Engineer: The target is a putative pterin-4-alpha-carbinolamine dehydratase from Pseudomonadaceae.

Target sequence: MSDAQPSQVQAAAAEESRVSDEELTTLLEQIPDWNIRVRNGVKQLEKVYGFKDFKQALNFVNAVGGMAEKANHHPALLLEWGQVTVTWWSHEIKGLHPRDFQLASRTDELSK

Starting minibinder sequence: DEEEEEDEVEELEIQMKLLARKGNPKKLEVFLRRIVEFIEKGKLSRKQREKIIKILIKLIEKIIKKKKN

A model of the two together, with the target as the first chain:
Amino acid sequence: MSDAQPSQVQAAAAEESRVSDEELTTLLEQIPDWNIRVRNGVKQLEKVYGFKDFKQALNFVNAVGGMAEKANHHPALLLEWGQVTVTWWSHEIKGLHPRDFQLASRTDELSK
Amino acid sequence: DEEEEEDEVEELEIQMKLLARKGNPKKLEVFLRRIVEFIEKGKLSRKQREKIIKILIKLIEKIIKKKKN
């Protein structure tokens, strides 16, 4: 397995699959309440949602989780009292794909 | 550590590009506060300081070019 040392062909395919720098700024403008995070060189989309209490936050986590299962693409979810942090990225390409922006937008729809 | 600081510089570069395309006084203020805080940490390598200065210069150049156009 080459997961620890991807081949030059695999690295080139991942680079082509990731959103370009020009696309990145355009797509981020469409989801203005989301922030770019970079962790260990990997770009991620992240948003913090606030709620009145833990139960409302838990309900939101479950809604996002259900959506992620149907999409077969999963975020990081951090549930705290009155707060949920949602982080989208595509692990296999170590970065952002257009679907991450689509799912970020759908996450906002679930918060309404 | 140095890897976390490189990640933060990359985040700042992306934020600079967003500001250059669509000006927003509140977002500009947040960006500048973040840069001041980053500088005040006092742990920046010379390389990281040069990157931050380059980011600021690029932002200023883009604002000036927008005025001339």
């Amino acid at each position: 397995m080459s997961d620890a040392q991807p081949s030059q062909v695999q690295a080139a395919a991942a680079e082509e699959s990731r959103v370009s720098d020009e696309e990145l700024t355009t797509l981020l403008e469409q989801i203005p309440d989301w922030n770019i995070r970079v962790r260990n060189g990997v770009k991620q989309l992240e948003k913090v949602y606030g709620f009145k209490d833990f139960k409302q936050a838990l309900n939101f986590v479950n809604a996002v989780g259900g959506m992620a299962e149907k999409a077969n693409h999963h975020p990081a979810l951090l549930l705290e009292w009155g707060q949920v942090t949602v982080t989208w990225w595509s692990h296999e390409i170590k970065g952002l794909h257009p679907r991450d922006f689509q799912l970020a937008s759908r996450t906002d729809e679930l918060s309404k | 550590d140095e890897e976390e600081e490189e990640d933060e510089v990359e985040e700042l570069e992306i934020q600079m590009k967003l500001l250059a395309r669509k000006g927003n006084p509140k977002k500009l203020e947040v960006f500048l506060r973040r840069i001041v805080e980053f500088i005040e940490k006092g742990k920046l390598s010379r390389k990281q300081r040069e990157k931050i200065i380059k980011i600021l210069i690029k932002l200023i150049e883009k604002i000036i070019k927008k005025k001339k156009n």

Analyst: All structures and binding changes here are computed predictions, not laboratory measurements.

Engineer: The first round makes I14->Y and R21->D in the binder. What happens?

Analyst: The pair is predicted to be strongly deleterious, with no reliable pose. Binder I14 originally rests against target L24, I36 and K43, where tyrosine may be too bulky. Binder R21 hydrogen-bonds to target T25 and T26 and forms a salt bridge with E29, which aspartate could repel. The starting design remains the template, the best so far, on which each round builds.

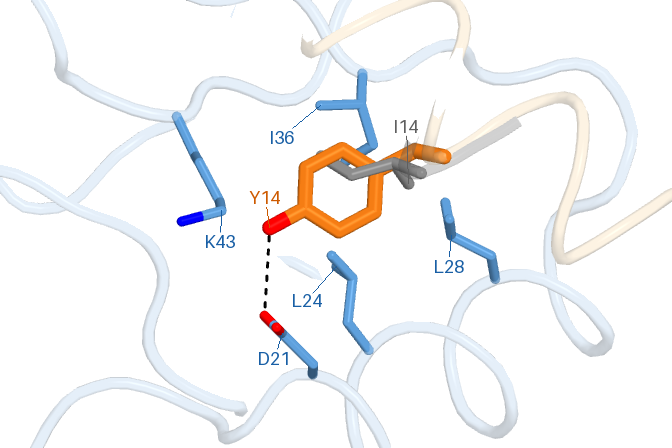
I14->Y, with the old side chain gray, the new one orange, and target residues including L24, I36 and K43 blue. Only one of the repeated predictions is pictured each time, with dashes for its possible hydrogen bonds; the text goes by what most predictions agree on, which may be fewer bonds.

Engineer: What about D7->L with E10->M?

Analyst: That variant is predicted to bind far more weakly. Binder D7 hydrogen-bonds to the target backbone at N40 and G41, while binder E10 pairs with target K43. The variant's placement is uncertain, but these hydrophobic replacements cannot reproduce those polar bonds.

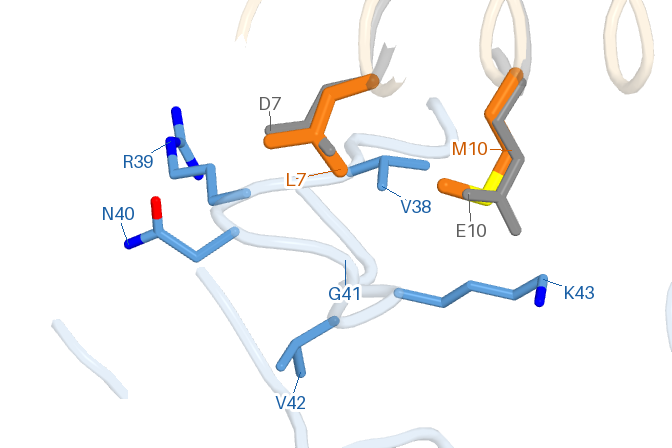
D7->L and E10->M, overlaid on the template's pose, beside target V38 through K43.

Engineer: And K17->R with R21->Y?

Analyst: The combination is computed to be unfavorable. In the template, binder K17 and R21 form salt bridges with target D21 and E29, respectively. Tyrosine removes a positive charge facing this acidic helix, a possible cause, though no dependable pose emerges.

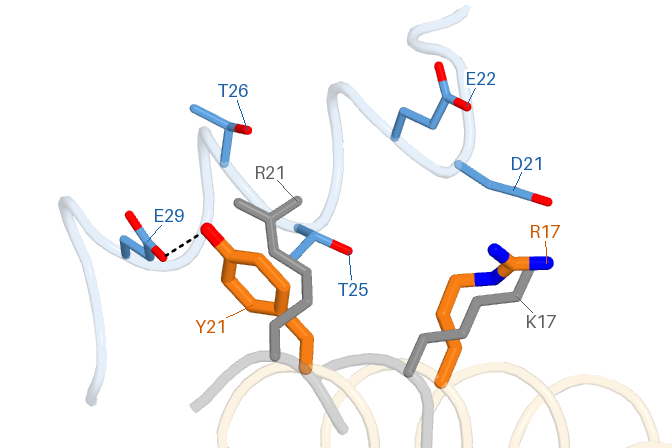
K17->R and R21->Y near target D21, T25, T26 and E29.

Engineer: How do E3->Q and K27->Q fare?

Analyst: They are predicted to be beneficial, and both enter the template. Binder E3 has no stable contact, whereas Q3 lies against N40 in a target loop. Position 27, on the binder's second helix, makes no lasting contact either way. The new packing may explain the gain, but neither swap is tested alone.

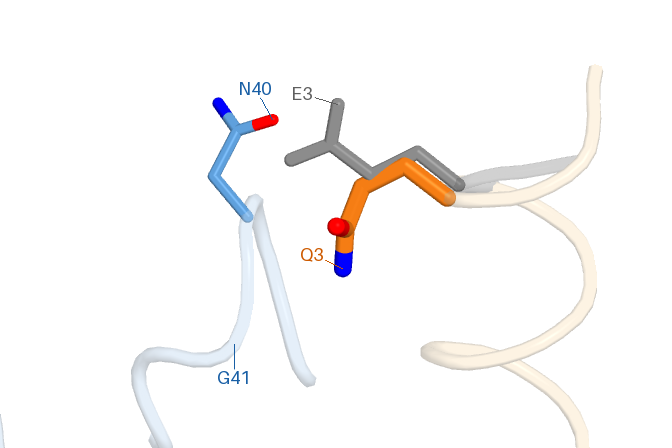
E3->Q beside target N40 and G41.

Engineer: What comes of Q3->S, D7->I and I14->W?

Analyst: Predicted binding is much weaker, and the binder cannot be placed with confidence. Isoleucine cannot make binder D7's hydrogen bonds, serine may not reach target N40, and tryptophan may crowd target L24 and I36. Any of these could contribute.

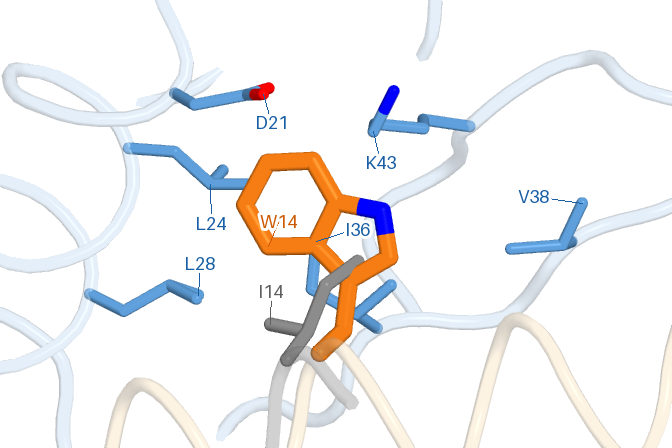
I14->W, overlaid on the template's pose, among target L24, I36 and K43.

Engineer: Next, Q3->N and L18->S?

Analyst: This round is computed to be unfavorable. The shorter binder N3 loses steady contact with target N40. Binder L18 lies against target T25 and L28, but serine only grazes T25, so lost packing at either position is a plausible cause.

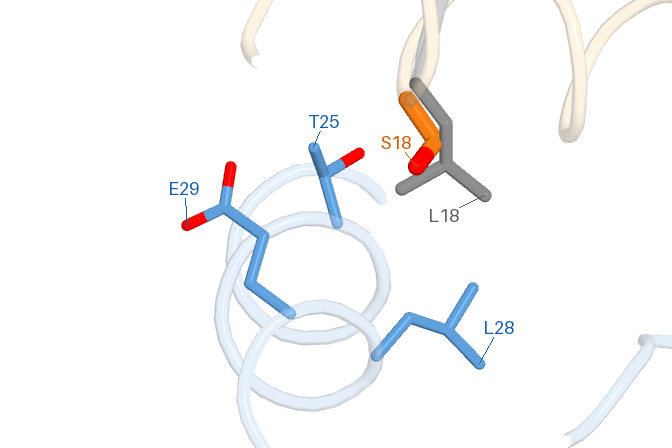
L18->S near target T25, L28 and E29.

Engineer: Suppose the swaps are L18->G and R21->N.

Analyst: They are predicted to be deleterious. Glycine keeps none of leucine's contacts and may loosen the binder's helix. Asparagine trades the salt bridge to target E29 for a faint touch on T25.

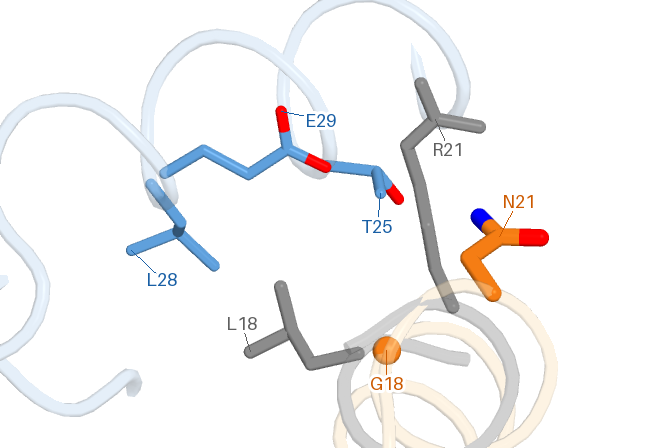
L18->G and R21->N opposite target T25, L28 and E29.

Engineer: What do E10->R and L18->Q do?

Analyst: The design is predicted to bind more weakly. Binder R10 keeps contact with target V38 and finds a salt bridge with target D21, but puts a positive charge beside target K43, the glutamate's former partner. Binder Q18 retains packing with target L28 and loses T25.

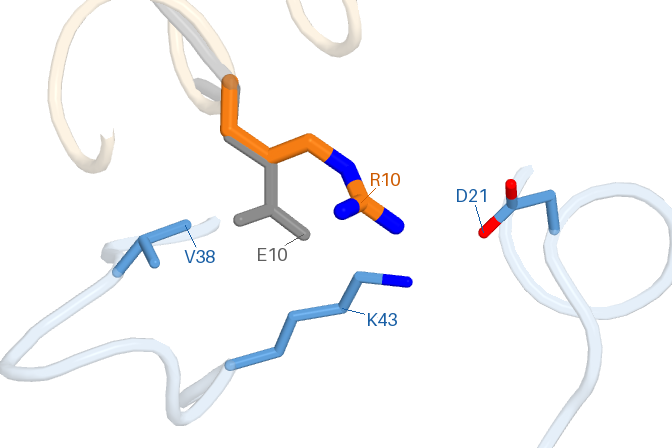
E10->R with target D21, V38 and K43.

Engineer: How about E13->R with K17->L?

Analyst: This pair is computed to be favorable, and the template takes both. Binder E13 has no steady partner, while R13 forms a salt bridge with target D21, despite lying near the positive target K43. Binder K17 only skims target D21 and T25 in the outgoing template, whereas L17 settles against D21. Elsewhere, binder E10 gains packing with target K43, and binder I14 loses target L24. Better engagement of D21 probably outweighs the costs.

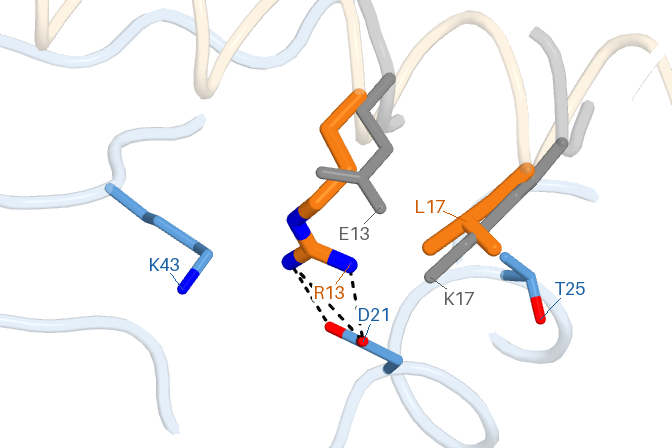
E13->R and K17->L near target D21, T25 and K43.

Engineer: And L18->A with K66->L?

Analyst: The variant is predicted to bind more tightly and becomes the template. Alanine gives up leucine's packing on target T25 and L28, merely brushing T25, and binder position 66 has no stable contact before or after. Binder I14 regains target L24, while binder R21 loses its hydrogen bond to target T25. These contacts do not clearly explain the gain.

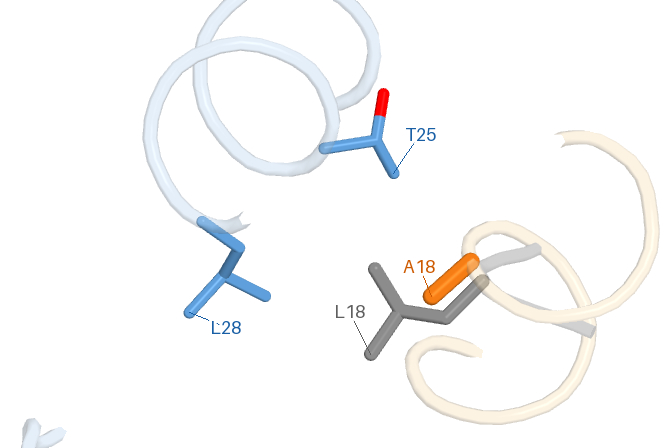
L18->A beside target T25 and L28.

Engineer: What follows from I14->L and K22->R?

Analyst: Together they are predicted to be strongly deleterious. Binder L14 keeps target I36 and K43 but loses L24, and the swap in the binder's loop at 22 reduces packing with target E29 to a graze. Binder E10 loses its salt bridge to target K43, although binder R21 gains contact with target T26. Leucine's different branching may unsettle the fit, but its effect is not isolated.

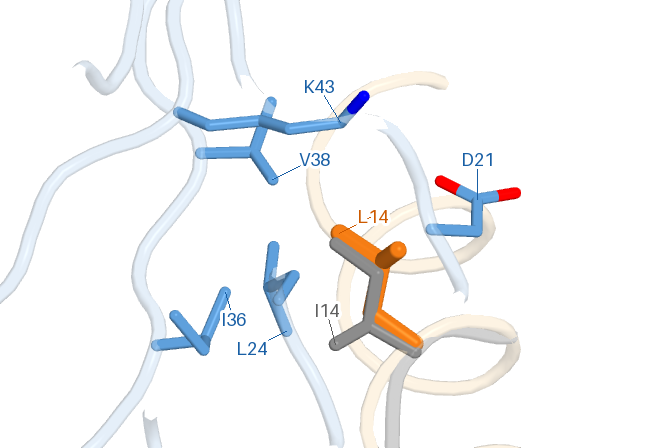
I14->L among target L24, I36, V38 and K43.

Engineer: Take E11->V, I14->V and L17->M.

Analyst: That set is computed to be highly unfavorable, and the binder sits differently. Binder E11 normally grips a target strand through a salt bridge to R37 and a hydrogen bond to the V38 backbone. V11 instead touches target I36. Binder V14 keeps only target L24, and M17 leaves target D21 for a light touch on T25. Losing the polar grip may let the helix shift.

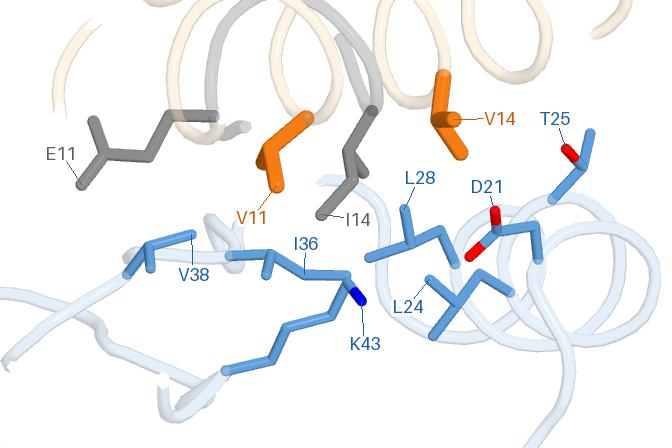
E11->V and I14->V with target L24, I36, V38 and K43.

Engineer: What about E6->D and R21->K?

Analyst: Weaker binding is predicted. Binder position 6 has no steady contact in either form. Binder K21 keeps the salt bridge to target E29 and adds hydrogen bonds to target T25 and T26, so the contacts leave this loss unexplained.

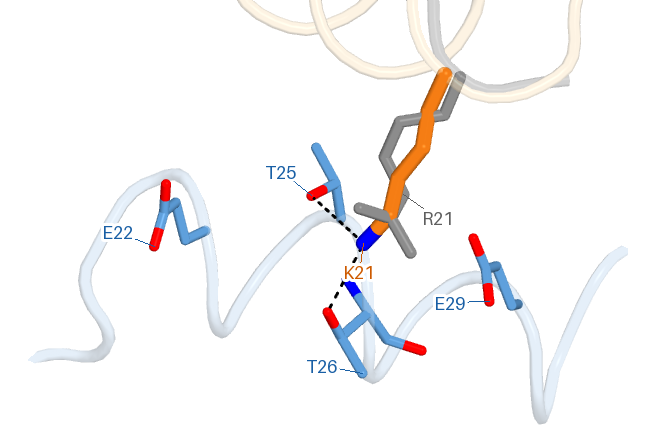
R21->K facing target T25, T26 and E29.

Engineer: How does E10->I with R13->D turn out?

Analyst: It is predicted to bind far more weakly. Binder I10 still touches target V38 but cannot pair with K43, and binder D13 loses the link to target D21. Removing both salt bridges is the likely cost.

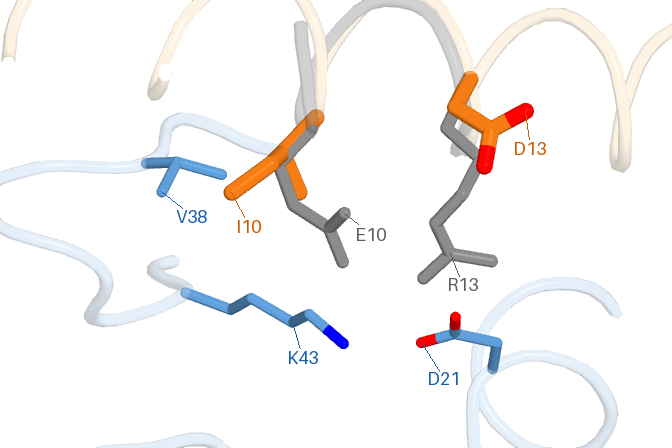
E10->I and R13->D near target D21, V38 and K43.

Engineer: And E11->N, R13->E and L17->A?

Analyst: These are computed to be very unfavorable, leaving no trustworthy pose. Asparagine lacks the charge that pairs with target R37. Near target D21, glutamate could turn attraction into repulsion, and alanine offers less packing surface than leucine.

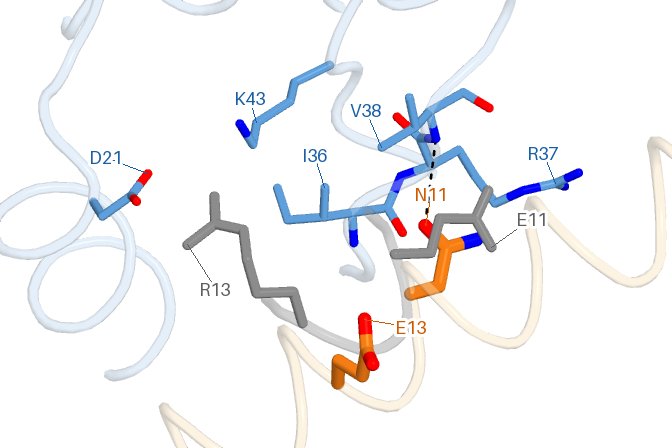
E11->N and R13->E with target D21, R37, V38 and K43.

Engineer: What happens with E11->R and R13->M?

Analyst: A strongly deleterious effect is predicted. The binder's placement is unresolved, but arginine would presumably repel target R37, which binder E11 attracts, and neutral methionine cannot keep the salt bridge to target D21.

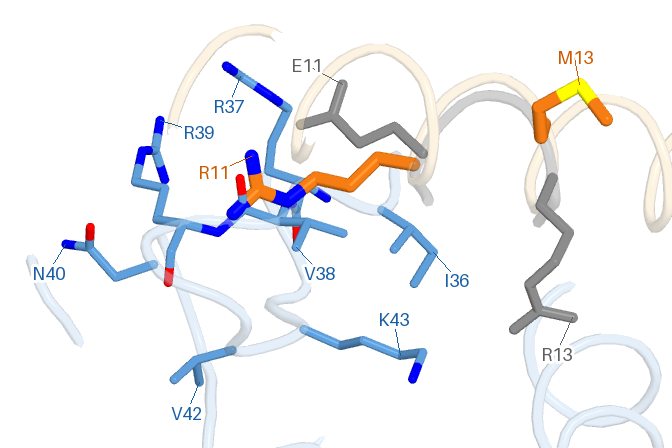
E11->R and R13->M, overlaid on the template's pose, near target R37, V38 and K43.

Engineer: Consider D7->V, E11->V and I14->L.

Analyst: The design is predicted to bind much more weakly, in an altered pose. Binder V7 touches target V38, V11 meets target I36 and K43, and L14 moves to target D21. The bonds from binder D7 and E11 to the target backbone and R37 are gone, suggesting that hydrophobic contact is a poor substitute.

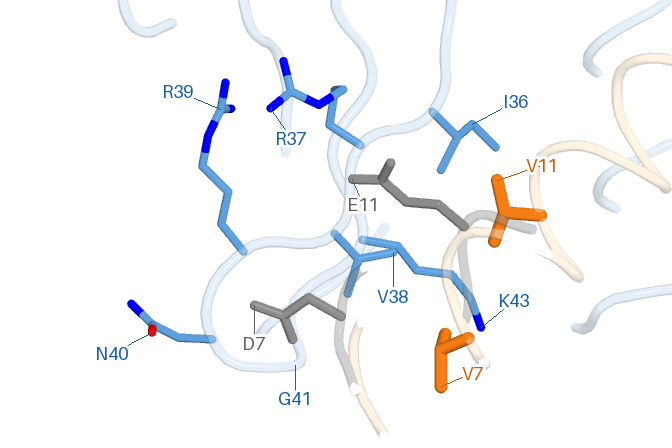
D7->V and E11->V along target I36 through G41.

Engineer: What do A18->I, N24->S and E61->A give?

Analyst: They are predicted to be beneficial, and all three join the template. Where alanine only brushes target T25, binder I18 reaches target L28, a suitable hydrophobic partner. Binder R21 also gains hydrogen bonds to target T25 and T26. Binder positions 24 and 61 make no stable contacts before or after, though they could contribute indirectly.

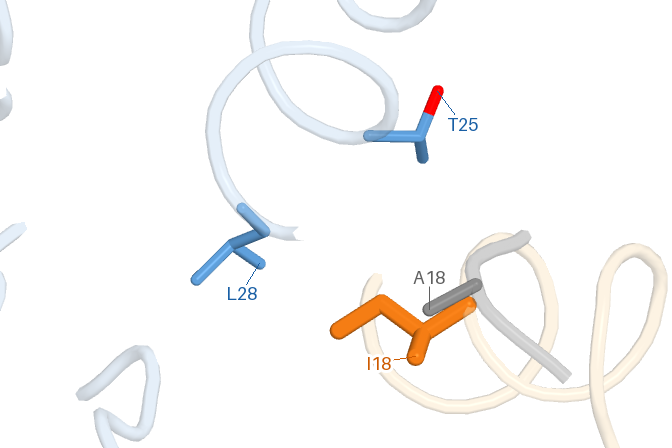
A18->I beside target T25 and L28.

Engineer: And E6->D, L19->Y and R21->K?

Analyst: This round is predicted to be neutral, so the template stands. Binder K21 reproduces arginine's contacts with target T25, T26 and E29, while binder positions 6 and 19 remain without steady partners.

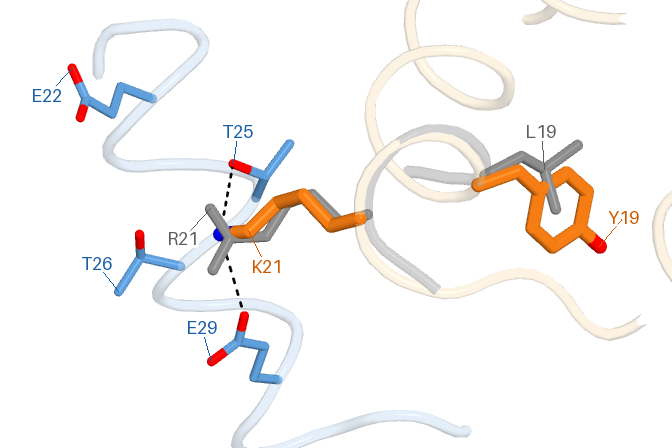
R21->K and L19->Y with target T25, T26 and E29.

Engineer: Which design is best overall?

Analyst: The template carrying E3->Q, E13->R, K17->L, L18->I, N24->S, K27->Q, E61->A and K66->L. It is predicted to bind far more tightly than the start, with a confidently modelled interface.

Its sequence is: DEQEEEDEVEELRIQMLILARKGSPKQLEVFLRRIVEFIEKGKLSRKQREKIIKILIKLIAKIIKLKKN

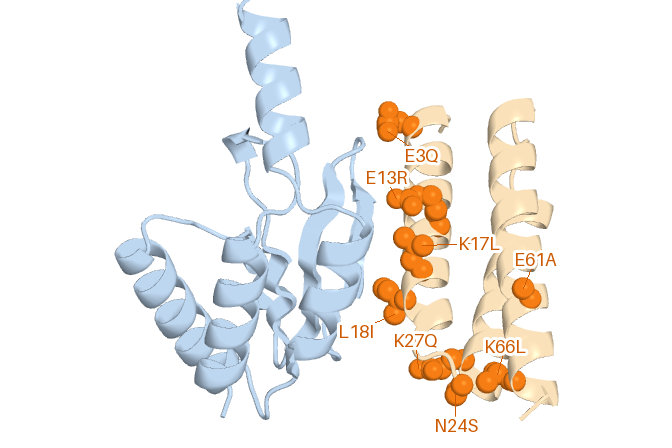
The final complex, with the target pale blue, the binder pale orange, and side chains that differ from the start as orange spheres.

Engineer: So what does this target want from a binder?

Analyst: The predictions favor one helix bearing acids toward its start, hydrophobic residues in the middle, and arginines facing the target's acidic helix. Since the swaps come in groups, individual preferences are inferences. Keep binder D7 for the target backbone at N40 and G41, E10 for target K43, and E11 for target R37 and the V38 backbone. Binder Q3 adds contact with target N40.

Further along, the predictions favor binder I14 against target I36 and K43, R13 and L17 at target D21, and R21 at target T25, T26 and E29. Lysine at binder position 21 makes similar contacts without a predicted gain. At binder position 18, alanine and isoleucine both appear in favorable rounds, with isoleucine reaching target L28.

The predictions disfavor combinations that remove the binder's acids at 7, 10 or 11, replace I14 even with leucine or valine, remove the positive charge at 13 or 21, or put glycine or a polar residue at 18.